# Side-chain preferences of an antibody Fv against a bacterial epoxide hydrolase domain protein

The starting design was an antibody Fv modelled against a bacterial limonene-1,2-epoxide hydrolase domain-containing protein. All structures and binding outcomes described here were computed predictions, and none was measured experimentally.

Target: MVKPVEIVESFLHALSEREMGVIMSFFNEESSWQNVPHPPPNGVQEIELMFSPIIRKSSKVQWDILSAAYVGNRAWLERIDRFWIDGAEYSVQCNGVFEFDLSKGKIMTVRDYVDLGEWRERLTLARLNE

Starting design: VH: EVQLVESGGGLVQPGGSLRLSCAASGFTFSDYYMNWVRQAPGKGLEWVGQIRSKEDGYTTHYAESVKGRFTISRDDSKNSLYLQMNSLKTEDTAVYYCARLNLYNGVSFDYWGQGTTVTVSS VL: DIVMTQTPLSLSVTPGQPASISCKSSQSVVAMYEIYLFNWVLQKPGQSPQRLIYEATNRASGVPDRFSGSGSGTDFTLKISRVEAEDVGVYYCMQLFLPPTFGQGTKLEIK

The two are predicted to dock like this:
């Protein structure tokens, strides 16, 4: 059985390498990722469409864990999600609840809670400076 | 620069088969997802299916209305997208467009071909 | 499937006047960090479709600044500040989650 912390560390590493195939390997057709309050995409194909735009826009990606709690097959991850787009760093602080299939080493559900007001403002400023 | 040119349309009887092609130029074809979209006479746009890039394993997706009858393929060495249509029905009568999905510089169907007309009638 | 509902389905505008087209999706079409998988597409008479607005708000290259897209969540709007003769055609909204789906189209005419 793989431990939840090992899945998280491997997943964050895959994100930092921006290797879409490796990132998607952490999901299967039963997986969902919800960016609350939006409905979650379900399965590998929809989750890939969710990730692909921001990963492909970014020259560097780094999700930093601020604090974490692990209980059973769940993790609570407080993070700063950092992206470098067109030479500038953009980041957002968020907290997410992760559920795993430990026998398969897969991420099964995610519910991410984030203040998108800050993110929206940074994207608006980037467009104005174009 | 970017160009998509469909061909292979024509008149076919119900139950028949037809193969459409889309010739691509002006970009690295193997890096892009490609789509087929159709438009019945006097009607709106309807997505038909998608084939993903080489990097993402060439996986395909289809509209429910064509699943099991249509097959999308590509040949990256020829910069060509294909639509094999089998068991054609009169409701498949439409102009068929190929469209490139851009995931890089603005998520969109950013280039469309001129279309090729398929007529399914007795 | 995500249903895209456009209003109005037909619009007749005096040249120089503004136009507004609404599109509502049956569910959110947002990718990560508010990247909207939502486009506006224009099909001019006798032509193939062409990209107009991508990611809900961004004009495609070559699109005049009189066109603007707005909206969030499930409610989107295309505005033309001053309609010109070359703007006639059918405007479609669409979303890019699988399966991609289109609105019914809004036919814009000059009166």
């Amino acid at each position: 059985m793989v431990k939840p912390v090992e899945i998280v560390e491997s997943f964050l590493h895959a994100l930092s390498e921006r290797e879409m195939g490796v990132i998607m390997s952490f999901f299967n057709e039963e997986s969902s990722w919800q960016n609350v309050p939006h409905p979650p995409p379900n399965g590998v194909q929809e989750i890939e469409l969710m990730f692909s735009p921001i990963i492909r826009k970014s020259s560097k990606v780094q999700w930093d864990i601020l604090s974490a709690a692990y209980v059973g097959n769940r993790a609570w991850l407080e993070r700063i999600d950092r992206f470098w787009i067109d030479g500038a760093e953009y980041s957002v602080q968020c907290n997410g609840v992760f559920e795993f299939d430990l026998s398969k080493g897969k991420i099964m559900t995610v519910r991410d809670y984030v203040d998108l007001g800050e993110w929206r403002e940074r994207l608006t400023l980037a467009r104005l400076n174009e | 620069e970017v160009q998509l040119v469909e061909s292979g349309g024509g008149l076919v009887q119900p139950g028949g088969s037809l193969r459409l092609s889309c010739a691509a130029s002006g970009f690295t074809f193997s890096d892009y997802y490609m789509n087929w979209v159709r438009q019945a006479p006097g009607k709106g746009l309807e997505w038909v299916g998608q084939i993903r890039s080489k990097e993402d394993g060439y996986t395909t997706h289809y509209a429910e209305s064509v699943k099991g009858r249509f097959t999308i393929s590509r040949d990256d060495s020829k910069n060509s997208l294909y639509l094999q249509m089998n068991s054609l029905k009169t409701e498949d009568t439409a102009v068929y467009y190929c469209a490139r999905l851009n995931l890089y510089n603005g998520v969109s169907f950013d280039y469309w071909g001129q279309g090729t007309t398929v007529t399914v009638s007795s | 499937d995500i249903v895209m509902t456009q209003t109005p389905l037909s619009l007749s505008v005096t040249p120089g006047q503004p136009a507004s087209i609404s599109c509502k999706s049956s569910q959110s079409v947002v990718a990560m960090y508010e990247i909207y998988l939502f486009n506006w597409v224009l099909q001019k008479p006798g032509q193939s479709p062409q990209r107009l607005i991508y990611e809900a708000t961004n004009r495609a290259s070559g699109v005049p600044d009189r066109f603007s897209g707005s909206g969030s969540g499930t409610d989107f709007t295309l505005k033309i500040s001053r309609v010109e003769a070359e703007d006639v055609g059918v405007y479609y909204c669409m979303q890019l989650f699988l399966p991609p789906t289109f609105g019914q189209g809004t036919k814009l005419e000059i009166k």

Binder residues carry the prefix H: (heavy chain) or L: (light chain), whereas target residues have none. Numbering is sequential along each chain and follows no antibody scheme.

The Fv sat across the target's helical stretch from Gln45 to Lys57. Its heavy chain met Gln45, Glu48, Pro53 and Arg56, while CDR-L3 rested on Leu49. CDR-L1 reached among hydrophobic and aromatic residues, with L:Tyr33 touching Phe83, Val92 and Trp119 and hydrogen bonding to Asp81. This design served as the first running best.

## Round 1: L:M32Y

Tyrosine replaced L:Met32, which lay among Trp33, Met50, Phe51, Ile54 and Trp63 and shared a backbone hydrogen bond with Met50. The variant underperformed the starting design in silico. No reliable pose emerged, but a rigid phenol ring may have fitted poorly where flexible methionine had been accommodated.

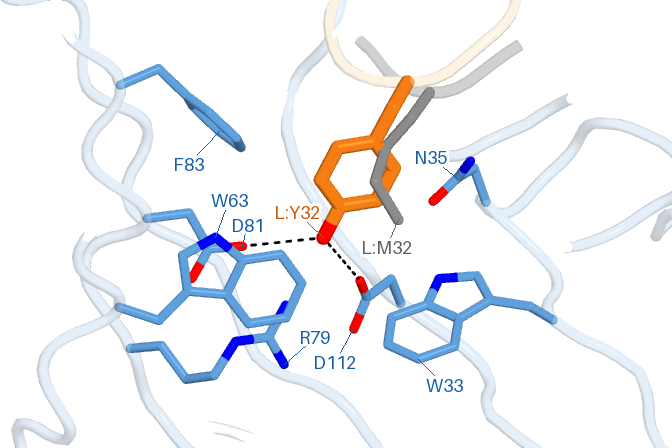
L:M32Y near Trp33, Trp63 and Phe83, with the old side chain gray, the new one orange and target residues blue. In every panel, a dashed line is a polar contact in that particular model; a bond that most other predictions lack is treated as absent in the text.

## Round 2: H:R52M

H:Arg52, which leaned on Gln45 and formed a salt bridge with Glu48, became methionine. This mutation underperformed in silico, and the complex could not be modelled with confidence. Losing the positive charge opposite Glu48 was a plausible cause.

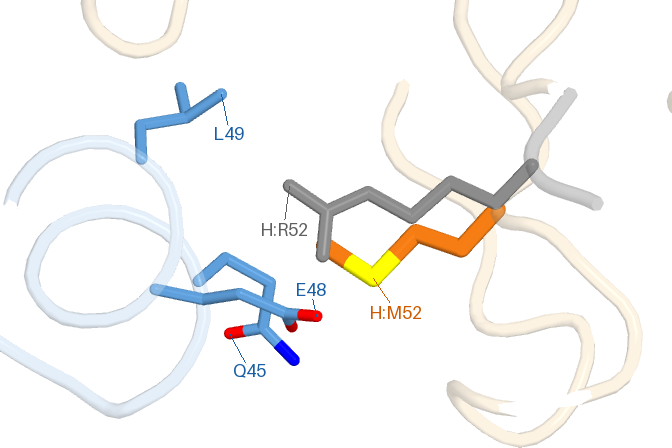
H:R52M beside Gln45, Glu48 and Leu49.

## Round 3: L:E55Y + L:L98N

Tyrosine replaced L:Glu55, the salt-bridge partner of Lys57, and asparagine replaced L:Leu98, which touched Gln45 and Leu49. The pair underperformed the running best in silico. Its placement was uncertain, and the cost could have come from lost charge pairing, lost nonpolar surface or both.

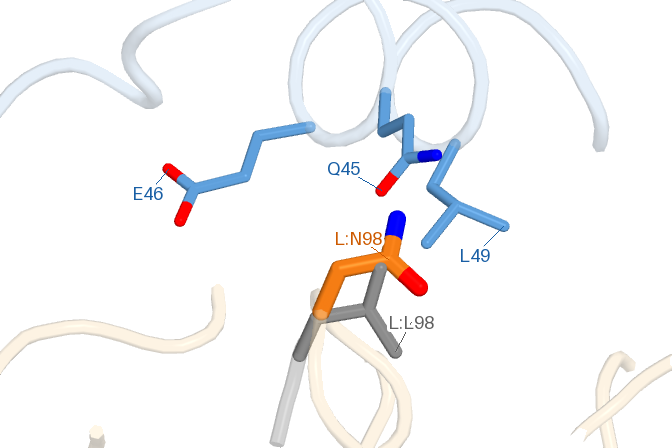
L:L98N beside Gln45, Glu46 and Leu49.

## Round 4: L:A31W + L:E55Y

L:Ala31, in contact with Met50, became tryptophan, while L:Glu55, opposite Lys57, again became tyrosine. In silico, the combination underperformed and yielded no dependable pose. The indole may have been too large for the alanine site. L:E55Y was also suspect, although it was never tested alone.

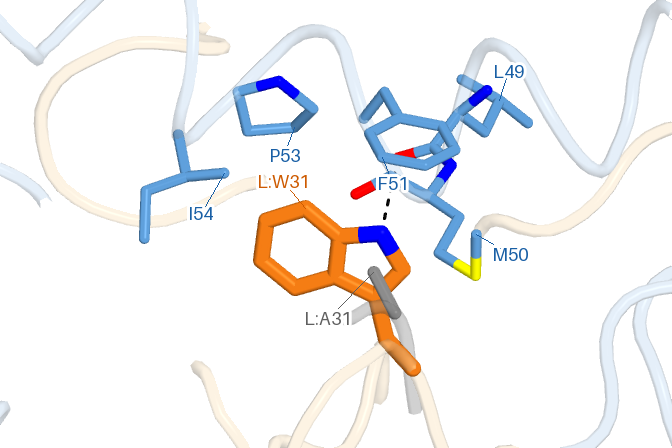
L:A31W near Met50, Phe51 and Ile54.

## Round 5: L:F97W

In CDR-L3, L:Phe97 touched only Leu49 and was exchanged for tryptophan. The variant outperformed the starting design in silico by a wide margin and became the running best. L:Trp97 kept Leu49 and added Pro41, Glu46 and Met50, suggesting that its larger ring system covered surface that phenylalanine could not reach.

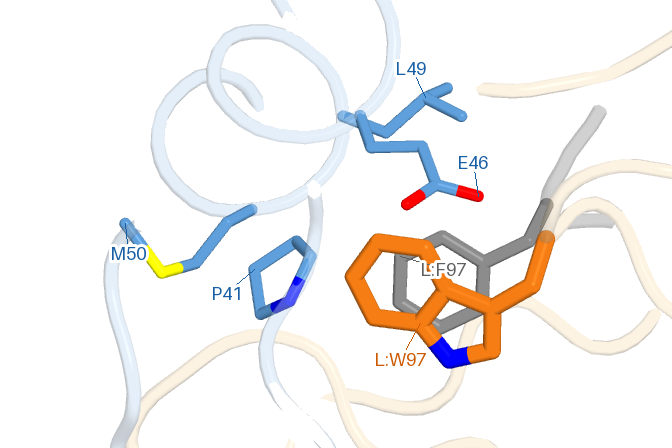
L:F97W with Pro41, Glu46, Leu49 and Met50.

## Round 6: L:I35Q

Glutamine replaced L:Ile35, which rested against Pro53, Ile54 and Lys57. The mutation underperformed in silico. Of those partners, glutamine retained only Pro53, and contacts gained elsewhere with Pro39 and Gln45 did not compensate. A polar amide probably suited this largely nonpolar patch less well than a branched hydrocarbon.

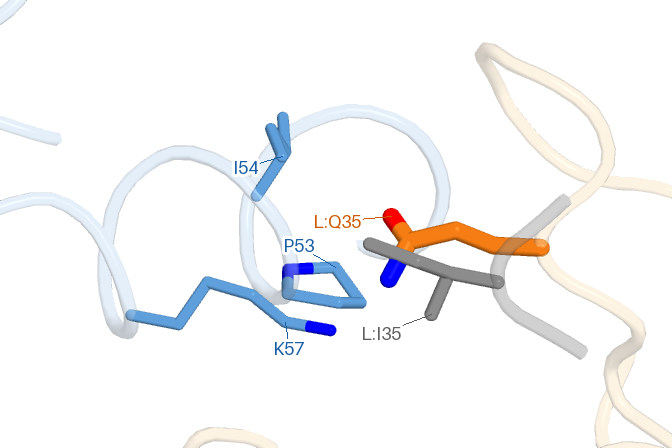
L:I35Q beside Pro53, Ile54 and Lys57.

## Round 7: H:D56S

In CDR-H2, H:Asp56 lay close to the similarly charged Glu48 and was changed to serine. This design outperformed the running best in silico and was carried forward. The serine hydrogen bonded to Glu48, and the gain probably reflected relief of repulsion between two carboxylates.

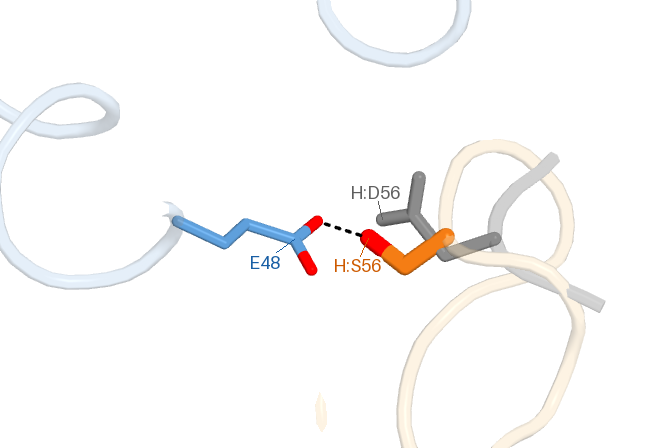
H:D56S beside Glu48, with the previous binder superimposed on the new pose.

## Round 8: H:S56M

H:Ser56, now hydrogen bonded to Glu48, was in turn replaced by methionine. The two designs performed comparably in silico, and serine was retained. Methionine lay against Met20 and Glu48, while other binder residues gained contacts with Glu48 and Leu49. Either packing made up for the hydrogen bond, or what mattered most here was the absence of negative charge.

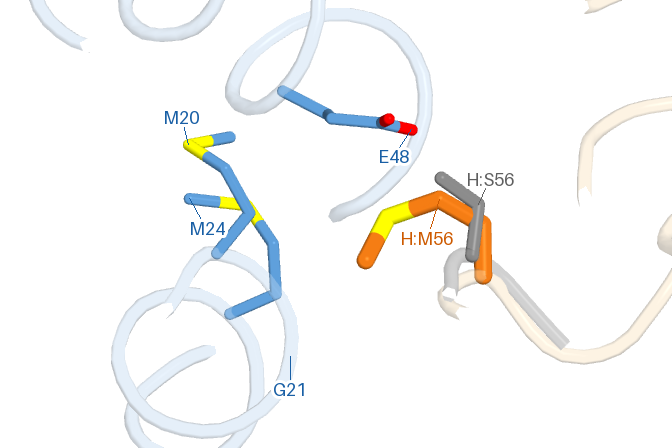
H:S56M near Met20 and Glu48.

## Round 9: L:W97K

Lysine took the place of L:Trp97, which spanned Pro41, Glu46, Leu49 and Met50. The variant underperformed severely in silico. Lysine only grazed Glu46 and Leu49, and several contacts shifted elsewhere. Despite the nearby glutamate, the site appeared to favor a broad ring over a slender, charged chain.

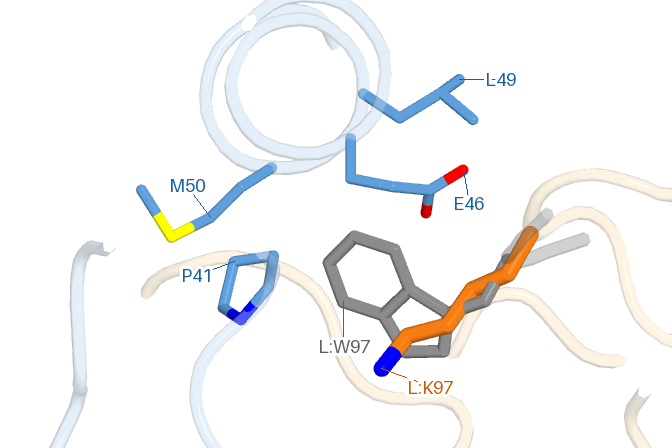
L:W97K with Pro41, Glu46, Leu49 and Met50.

## Round 10: H:Y104D + L:M32L

Aspartate replaced H:Tyr104, which lay against Arg56 and hydrogen bonded to it. Leucine simultaneously replaced L:Met32, then touching Trp33, Met50, Phe51 and Trp63. The pair roughly matched the running best in silico and was not adopted. H:Asp104 formed a salt bridge with Arg56 as H:Glu55 lost its own, and leucine kept only Met50 and Phe51. The mutations may each have been neutral or may have offset one another.

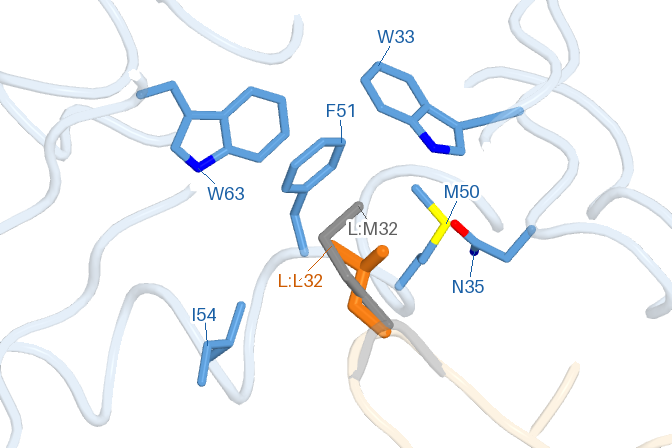
L:M32L among Trp33, Met50, Phe51 and Trp63.

## Round 11: H:V107Y

H:Val107, a CDR-H3 contact of Pro53, became tyrosine. In silico, it underperformed the running best. The ring reached both Leu49 and Pro53, but hydrogen bonds from H:Tyr104 to Arg56 and from the L:Leu98 backbone to Glu46 disappeared. The added bulk may have displaced neighboring loops.

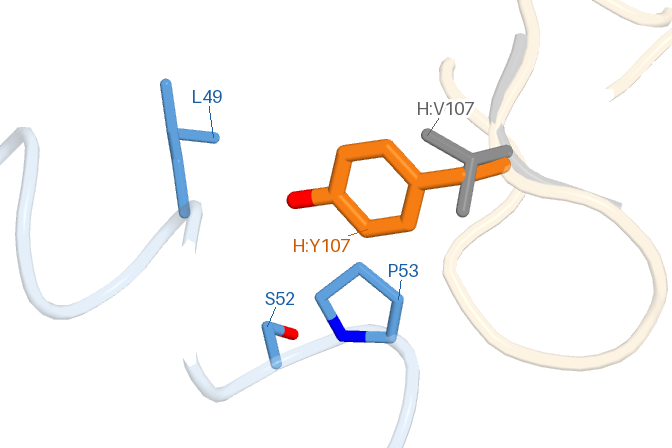
H:V107Y near Leu49, Ser52 and Pro53.

## Round 12: H:Y104W + L:E34Y

H:Tyr104, hydrogen bonded to Arg56, became tryptophan. L:Glu34, which touched Leu116 and formed a salt bridge with Arg120, became tyrosine. Together they underperformed in silico. Both preserved their packing, but the Arg56 hydrogen bond vanished, the salt bridge gave way to a hydrogen bond, and CDR-L1 lost contacts with His38. Poorer pairing with the arginines was a likely cause, though neither mutation could be singled out.

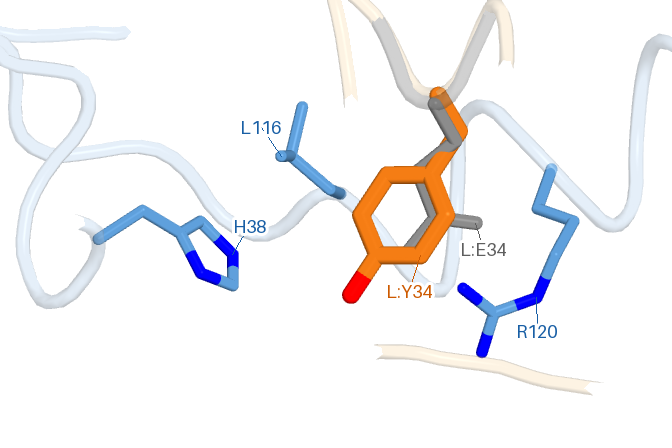
L:E34Y near His38, Leu116 and Arg120.

## Round 13: H:Y33W + L:L96F

Tryptophan replaced H:Tyr33, which hydrogen bonded to Glu48 and touched Leu49, and phenylalanine replaced L:Leu96, which only skimmed Leu49. The pair outperformed the running best in silico, and both were kept. H:Trp33 lay against Glu48 and Leu49 without the hydrogen bond, L:Phe96 remained marginal, and L:Leu37 gained contact with Leu49. Closer packing around Leu49 may have helped, with either mutation potentially contributing.

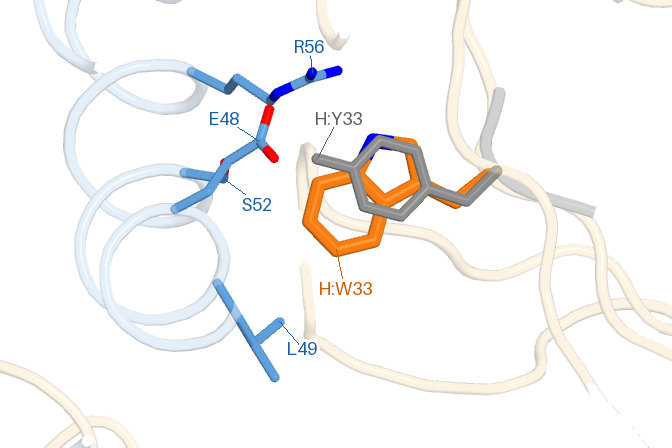
H:Y33W beside Glu48 and Leu49.

## Round 14: L:W97H

L:Trp97, still covering Pro41, Glu46, Leu49 and Met50, was changed to histidine. This variant underperformed in silico. Histidine hydrogen bonded to Glu46 but gave up the packing, and L:Ile35 lost Pro53. As with phenylalanine and lysine, the smaller side chain apparently covered too little of the patch.

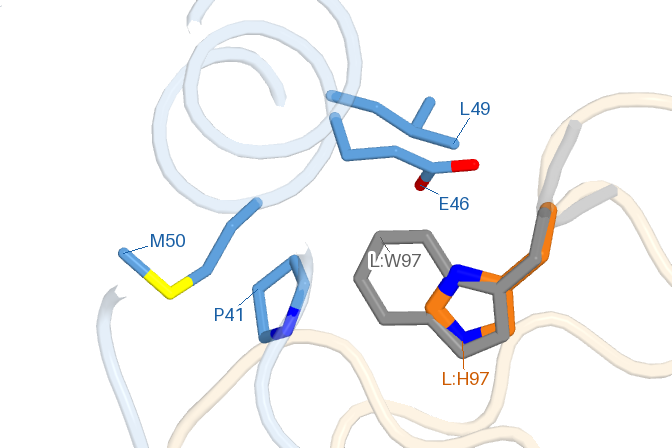
L:W97H with Pro41, Glu46, Leu49 and Met50.

## Round 15: L:I35V

L:Ile35, then touching Pro53 and Ile54, was shortened to valine. Performance in silico was essentially unchanged, and isoleucine stayed. Valine contacted only Pro53, just as glutamine had, which suggested that nonpolar character mattered more than reaching Ile54.

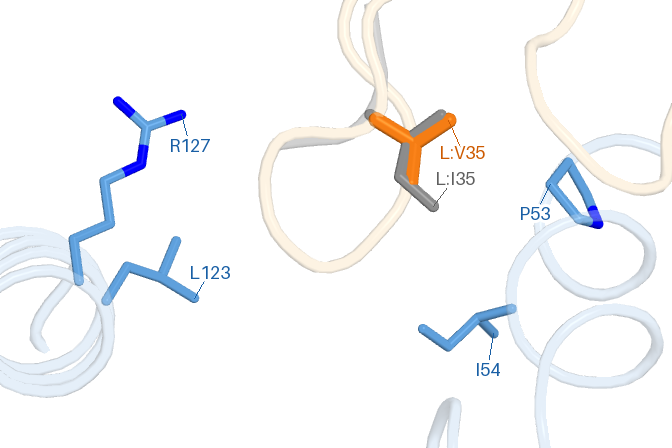
L:I35V beside Pro53 and Ile54.

## The final design: H:Y33W + H:D56S + L:L96F + L:F97W

The best design overall came from round 13. It far outperformed the starting design in silico, and its interface was predicted with confidence.

Final design: VH: EVQLVESGGGLVQPGGSLRLSCAASGFTFSDYWMNWVRQAPGKGLEWVGQIRSKESGYTTHYAESVKGRFTISRDDSKNSLYLQMNSLKTEDTAVYYCARLNLYNGVSFDYWGQGTTVTVSS VL: DIVMTQTPLSLSVTPGQPASISCKSSQSVVAMYEIYLFNWVLQKPGQSPQRLIYEATNRASGVPDRFSGSGSGTDFTLKISRVEAEDVGVYYCMQFWLPPTFGQGTKLEIK

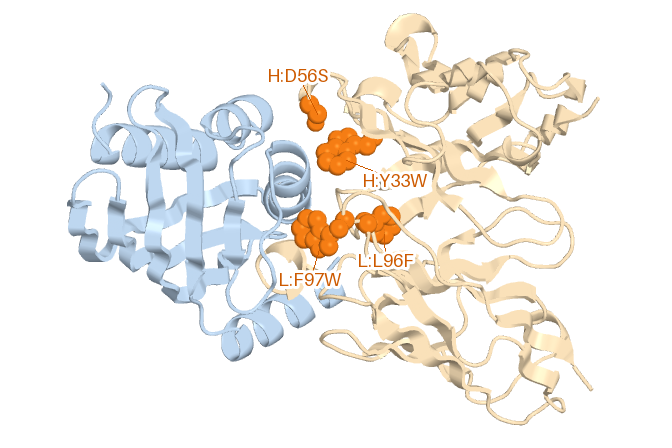
The whole final complex, with the target pale blue, the binder pale orange and side chains that differ from the start as orange spheres.

The predictions favored broad aromatic coverage around Leu49, most clearly through tryptophan at L:97, with a further gain from H:Trp33 and L:Phe96 together. Near Glu48, they preferred positive H:Arg52 and an uncharged residue at H:56. Against Pro53, compact nonpolar residues fared best: valine at H:107 and isoleucine or valine at L:35. L:Met32 and L:Tyr33 occupied the target's aromatic region, while H:Tyr104 and L:Glu34 supplied polar partners for Arg56 and Arg120, although the last three were never varied alone.

The predictions disfavored negative charge at H:56, smaller side chains at L:97, a polar amide at L:35 and tyrosine's bulk at L:32 or H:107.